Nanobody design against a Mesorhizobium carrier domain

The target is a carrier domain-containing protein from Mesorhizobium sp., possibly just one domain of it: MGGMKLIREVYTGVDWPLLDSFGEHRPSRLMQDQVTEAIYAAIEEVNLQLPHEQRLEKSLQTRFFGPDGSGLDSLGLVNLIVLVEQKVEEHAGKSISLVNDEVMSLSDSPFESVAKLSNFITSQLQS

The binder is a nanobody, numbered sequentially along its chain, and starts as: DVQLVESGGGLVQPGGSLRLSCAASESFFSSNSMAWYRQGPGEQRELVAVILSERNQVYADSVKGRFTISRDNAKNMVYLLMSNLRPEDTAVYYCNRLRGTPWGQGTQVTVSS

Predicted starting complex, target first:
Amino acid sequence: MGGMKLIREVYTGVDWPLLDSFGEHRPSRLMQDQVTEAIYAAIEEVNLQLPHEQRLEKSLQTRFFGPDGSGLDSLGLVNLIVLVEQKVEEHAGKSISLVNDEVMSLSDSPFESVAKLSNFITSQLQS
Amino acid sequence: DVQLVESGGGLVQPGGSLRLSCAASESFFSSNSMAWYRQGPGEQRELVAVILSERNQVYADSVKGRFTISRDNAKNMVYLLMSNLRPEDTAVYYCNRLRGTPWGQGTQVTVSS
């Protein structure tokens, strides 16, 4: 059993232990995808309140703020992050707290881009 | 079944100050980030200030340095201290948790020009 042994080849949208699993940890691409889709849903909702030129793209490389003043201001970022919390709960069925002093004080901010935020959230939900 | 009651609004001259208060019927404030919103005539409701924790507050650029949000979890109260008021601050002010429902009646702030 060195690789996947799929008696049941169905990917059911949840991280199932494989039938022959030895309890080994497996990274969940489904979880990462659900988190990324939740972030995109939050972006879509925020965009409804933004002028067309300021709207965020739904892409892993999308930055929420930039050194040139592009992107969201501080209040806009808080609003987006709260939406992300809500959408993650809706899409992945798990709650997460992002709007708190611990996360907001991180020197390598997870709020820099969609990819960084998705990775951060996924790692928190898997721990 | 949460009821939000805003108070402290009124008519004030430009440059004046007001302190808004927000009370809830239940003690859920300590577990939520709380916010003040405002809605001017014919405008959409907009976020003005957020209190994330005792030491972490965020403000709209238009009110930064003039408004202070605070909370008293023991009394289940949230406050907005408004200083150096301008005519453009005229609005109905509402409190709520971030993106929460339902809304209270709000409290009218009018800054005479």

The site is mostly helical. Target L75, V78, V82, L83 and loop residue V99 provide a hydrophobic surface, accompanied by polar Q49, N79 and Q86 and acidic E45, D73, E85 and D101. The nanobody initially meets it with framework L47, much of CDR2, and L98 and R99 of CDR3. Every structure and effect described here is predicted by computer, not measured.

Round 1 makes S53G in CDR2 and L98G in CDR3, and predicted affinity decreases. In the starting design, S53 hydrogen-bonds to target D101 and L98 rests against target V82. The variant cannot be placed reliably on the target. Glycine supplies neither a hydroxyl nor a nonpolar side chain and makes loops more flexible, so either substitution could be responsible. The starting design remains the current lead.

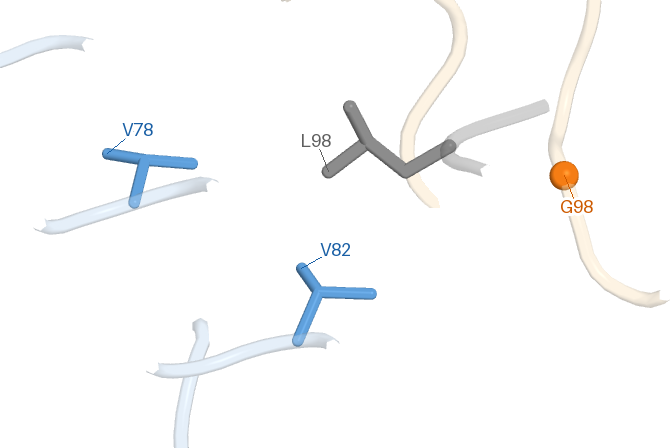
L98G near target V78 and V82, with the variant laid onto the earlier pose; old side chains are gray, new ones orange and target residues blue. Dashes in these pictures mark polar contacts in a single prediction; the description keeps to bonds found in a majority of the models.

Round 2 combines N56M and Y59M in CDR2 with R99N in CDR3. The predicted effect is positive. Binder position 56 exchanges a hydrogen bond to target D101 for packing against target N100, D101 and M104, while position 59 still only grazes target L75. N99 gives up arginine's salt bridge to target E45 and its contact with V82, but keeps L83 and hydrogen-bonds to Q49 and N79. A short amide can both donate and accept hydrogen bonds, which plausibly suits these two target amides. All three substitutions pass into the current lead.

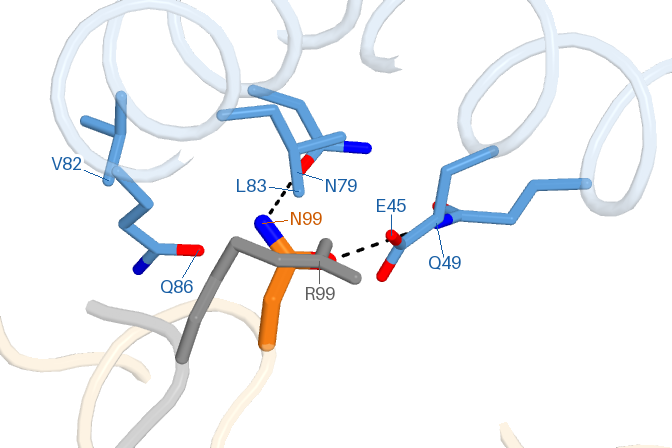
R99N among target E45, Q49, N79, V82, L83 and Q86.

Round 3, with N32K and S33Y in CDR1 and L52V in CDR2, is computed to be favorable. Serine at binder position 33 hardly reaches target V82, whereas tyrosine lies against target V82 and V99 and hydrogen-bonds to E85. A nonpolar ring tipped with a hydroxyl fits a place where hydrophobic surface meets an acid, making it the likeliest contributor, though it is not tested alone. Binder V52 keeps target V99 but lets go of V78, and K32 only brushes the target. This variant becomes the current lead.

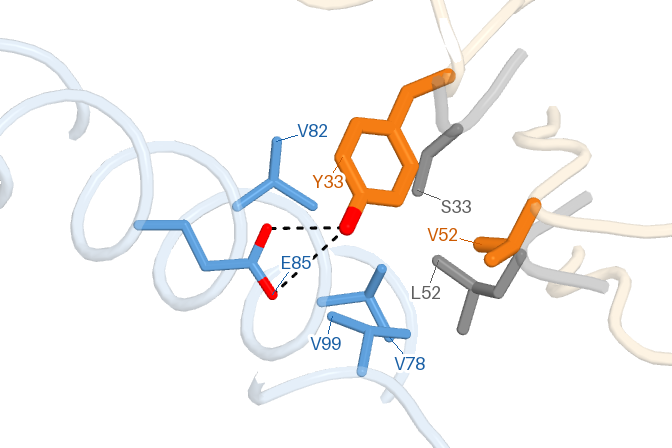
S33Y and L52V with target V78, V82, E85 and V99.

In round 4, L98R and N99Y decrease predicted affinity. Leucine had packed against target N79 and V82, but arginine finds no stable partner. Tyrosine leans on target Q86 in place of asparagine's two hydrogen bonds and its contact with target L83. The whole nanobody shifts, losing the bond from Y33 to target E85 and the packing of V50 on target L75. These larger CDR3 side chains may not fit the original arrangement, and neither is kept.

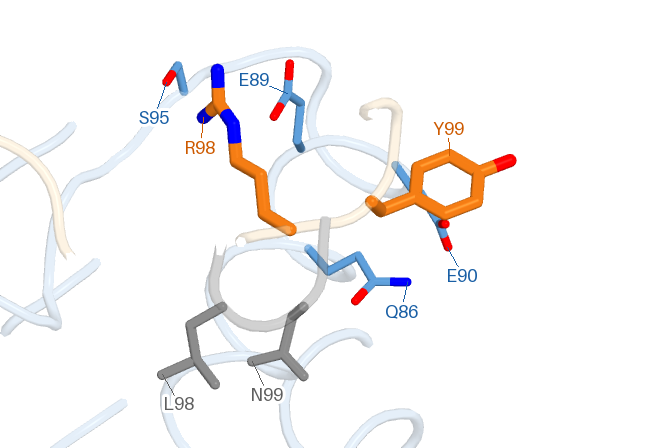
N99Y and L98R near target Q86, E89, E90 and S95, with the old binder laid onto the new pose.

Round 5 tries Y33A, L98I and N99S, and the predicted effect is negative. Alanine retains only a faint contact with target V82 and no bond to E85. Binder I98 still covers target V82 and adds a backbone hydrogen bond to Q86, while S99 bonds to target E45 instead of Q49 and N79. Binder V50 also gains target V78. The new contacts apparently do not make up for those of tyrosine and asparagine, so the current lead stands.

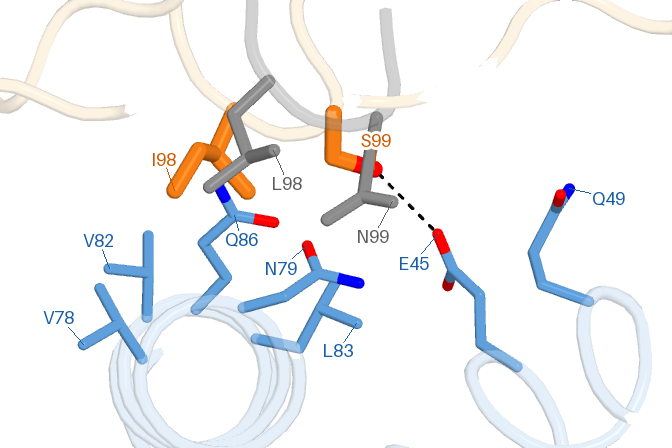
L98I and N99S beside target E45, Q49, N79, V82 and Q86.

Round 6 introduces F28I in CDR1 and V50A in CDR2. Predicted affinity increases. Neither residue at binder position 28 has a lasting target contact, A50 touches target L75 more lightly than valine did, and binder V58 loses target V78. The contacts do not explain this gain. Both substitutions are carried into the current lead.

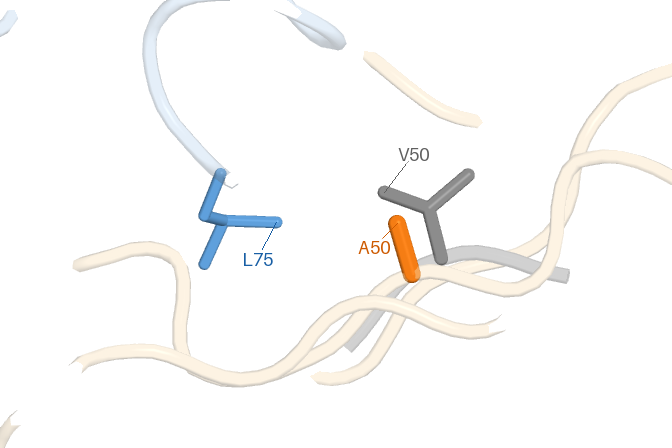
V50A next to target L75.

For round 7, Y33F, R55L and L98V are computed to be strongly unfavorable. In the current lead, Y33 hydrogen-bonds to target E85, R55 of CDR2 forms a salt bridge with target D101, and L98 covers target V82. The variant has no dependable pose. The substitutions look mild at 33 and 98, but the set removes a hydroxyl and a positive charge that each face a target acid, a possible reason for the loss. It is set aside.

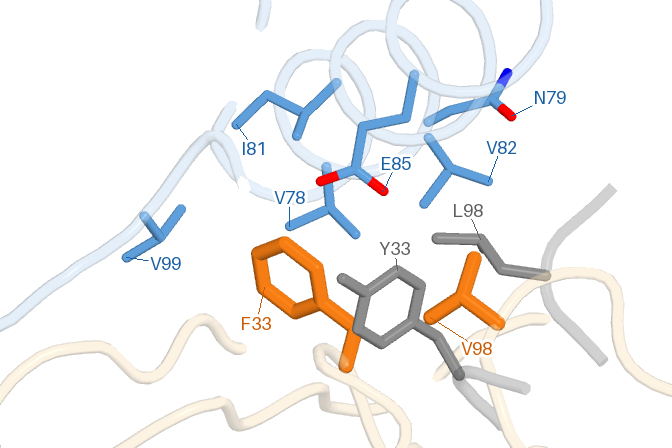
Y33F and L98V with target V78, N79, V82, E85 and V99.

Round 8 brings V52L, M56Y and N99T, and predicted affinity decreases sharply. Binder L52 regains target V78. Y56 turns methionine's light contact into packing along target V99, N100, D101 and M104, with a hydrogen bond to D101. Binder T99 lies against target V82 and L83 and bonds to Q86, but no longer to Q49 or N79, and binder L47 also loses target N79. Many new contacts thus accompany a poorer prediction, perhaps because those around target N79 matter more. The current lead is unchanged.

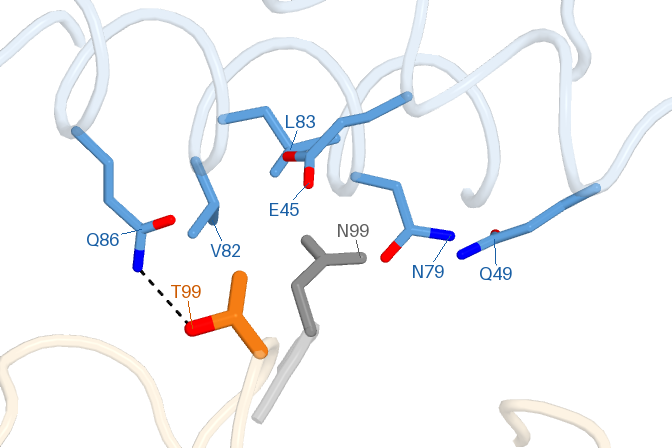
N99T among target E45, Q49, N79, V82, L83 and Q86.

The substitutions of round 9, Y33I, L98T and N99F, have a large negative predicted effect and are dropped. No credible pose emerges, so new contacts cannot be read. Chemically, isoleucine and phenylalanine cannot reproduce the side-chain hydrogen bonds to target E85, Q49 and N79, and threonine offers target V82 less nonpolar surface than leucine.

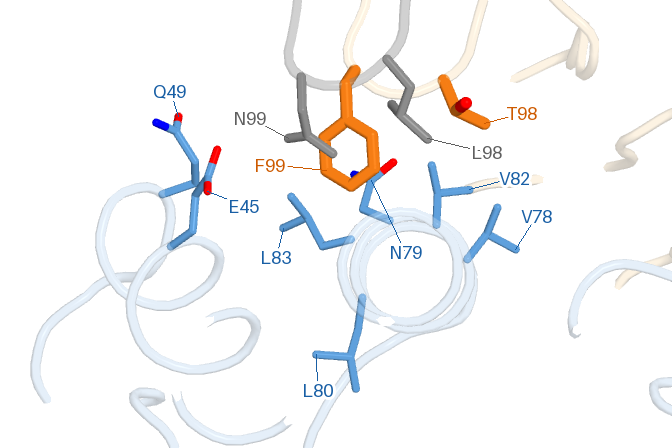
N99F and L98T near target Q49, V78, N79, V82 and L83.

Round 10 stays within CDR2, with V52G, R55L and M56W, and is computed to be highly unfavorable. Binder G52 loses the packing against target V99, and L55 loses the salt bridge to target D101. Despite its size, W56 only skims target N100, D101 and M104. The likely cost is a weaker hold on this part of the target, and the variant is not kept.

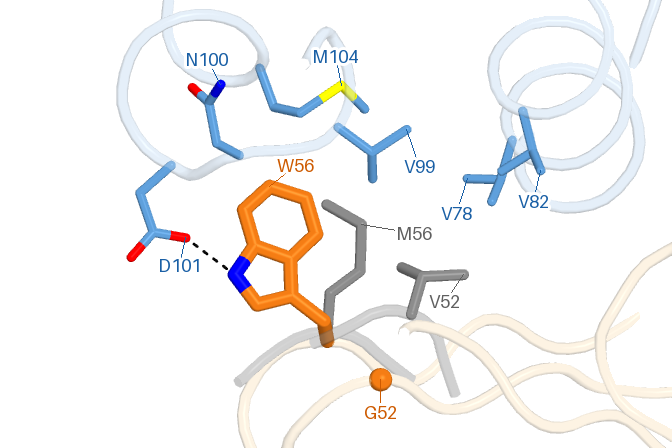
M56W and V52G with target V78, V82, V99, N100, D101 and M104.

With Y33D, L98F and N99S in round 11, predicted affinity decreases greatly. Binder D33 still contacts target V82, but sets a negative charge near target E85 where tyrosine donated a hydrogen bond, which should be repulsive. Binder F98 packs against target N79 and V82 and bonds through its backbone to Q86. S99 again trades target Q49 and N79 for E45. Added CDR2 contacts do not rescue the variant, and the current lead stays.

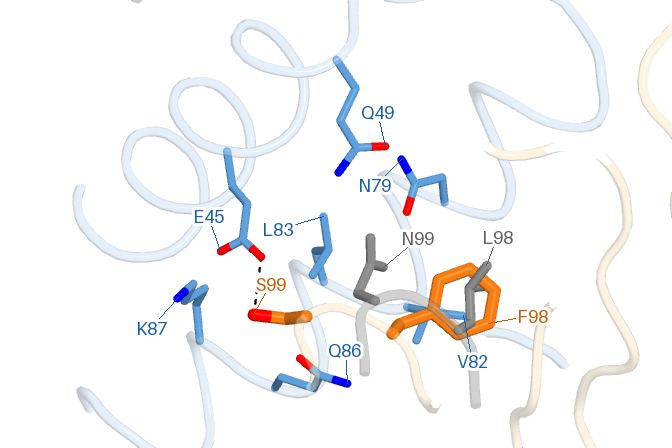
N99S and L98F beside target E45, Q49, N79, V82 and Q86.

Round 12 pairs Y33G with V58L in CDR2. The predicted effect is strongly negative. Glycine abandons target V82 and E85, and binder L58 contacts target L75 and V78 where valine covered S74 and L75. Binder N99, though unchanged, loses its bond to target Q49, suggesting that these contacts depend on one another. Neither substitution is retained.

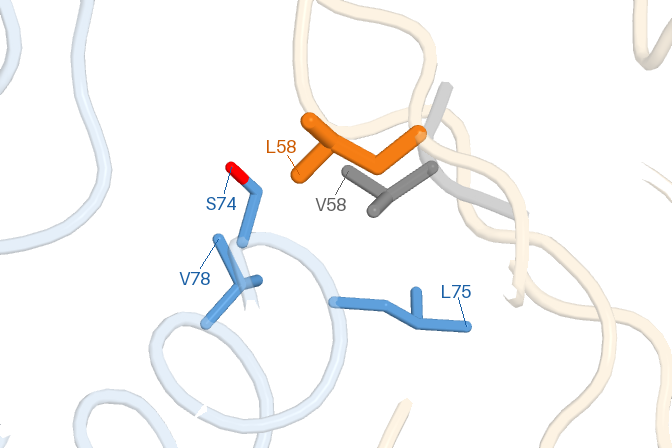
V58L against target S74, L75 and V78.

Round 13 makes A50Y and V58G, which prove very unfavorable in the computation. Binder Y50 fills in against target L75 and V78, while G58 loses target S74 and hardly reaches L75. Elsewhere K32 and M56 gain contacts, but binder L47 loses target N79 and binder V52 loses target V99. Moving bulk from position 58 to 50 may disturb how the neighbors sit. The current lead holds.

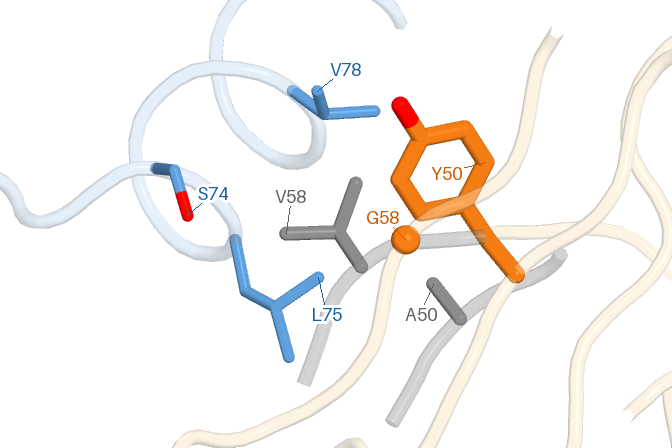
V58G and A50Y with target S74, L75 and V78.

In round 14, Y33M and R55K bring a steep decrease in predicted affinity and are discarded. The complex cannot be modelled with confidence. Methionine lacks the ring and hydroxyl that meet target V82 and E85. Lysine preserves the charge that faced target D101, so keeping that charge is not sufficient here, although lysine itself may be blameless.

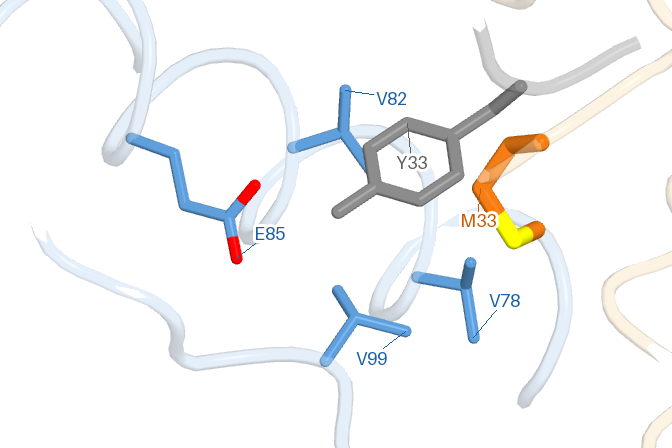
Y33M near target V78, V82, E85 and V99.

Round 15 tests Y33F, L98N and N99H, with a markedly negative predicted effect. The nanobody moves on the target. F33 packs against target V78, V82 and V99 but cannot hydrogen-bond to E85. Binder N98 leaves target V82 to bond with E85 and Q86, and H99 loses target Q49, N79 and L83 for glancing contacts elsewhere. The rearranged polar contacts seem a poor replacement, and the current lead is kept.

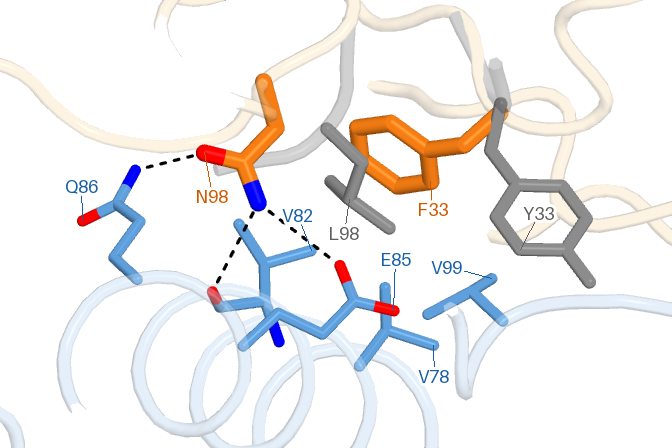
Y33F and L98N with target V78, V82, E85, Q86 and V99, the old binder laid onto the new pose.

Round 16 combines Y33K and V58P, and predicted affinity decreases heavily. Again there is no trustworthy pose. Lysine might pair with target E85, but it lacks the ring that covered V82, and proline may distort the backbone where binder V58 met target S74 and L75. Neither is adopted.

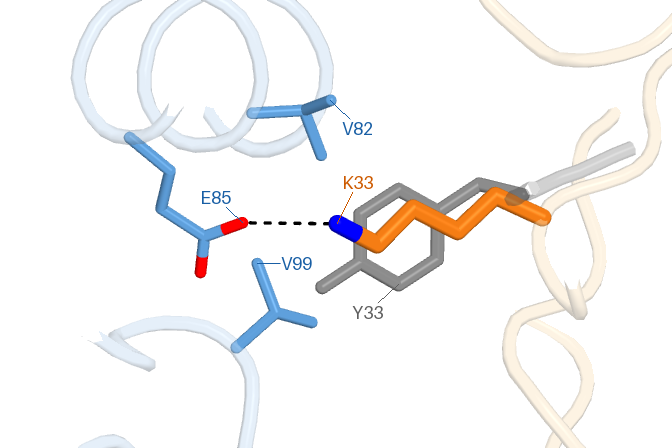
Y33K near target V82, E85 and V99.

The best design is the one from round 6, carrying F28I, N32K, S33Y, V50A, L52V, N56M, Y59M and R99N. Its predicted affinity is far above that of the start, and its modelled interface is moderately confident. Its sequence is: DVQLVESGGGLVQPGGSLRLSCAASESIFSSKYMAWYRQGPGEQRELVAAIVSERMQVMADSVKGRFTISRDNAKNMVYLLMSNLRPEDTAVYYCNRLNGTPWGQGTQVTVSS

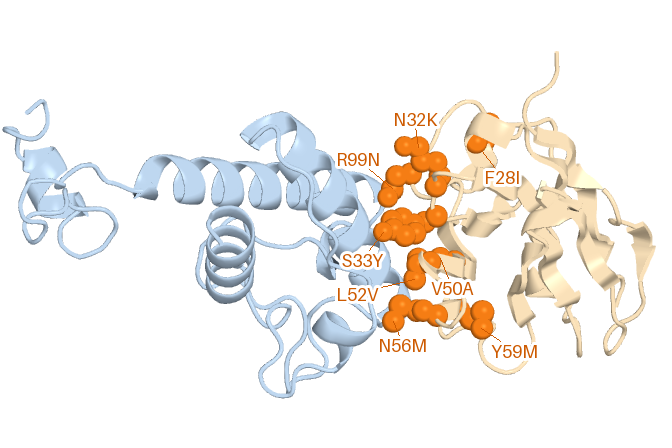
The whole final complex, with the target pale blue, the binder pale orange and side chains that differ from the start as orange spheres.

For this target, the predictions favor moderate nonpolar side chains over the hydrophobic surface: binder L47 and V58 on target L75, binder V52 on target V99, and binder L98 on target V82. Around these they favor three polar anchors: tyrosine at binder 33 covering target V82 and bonding to E85, arginine at 55 paired with target D101, and asparagine at 99 bonding to target Q49 and N79. Binder D61 remains near the like-charged target D73, and changing it is untested.

The predictions disfavor replacing those anchors, placing an acid beside target E85, cutting packing residues down to glycine, and adding aromatic bulk at binder 50, 56 or 99. Since substitutions always come in groups, each preference is an inference. The best supported are Y33 and N99, for which every variant carrying a replacement is computed to be unfavorable, even when it gains other contacts.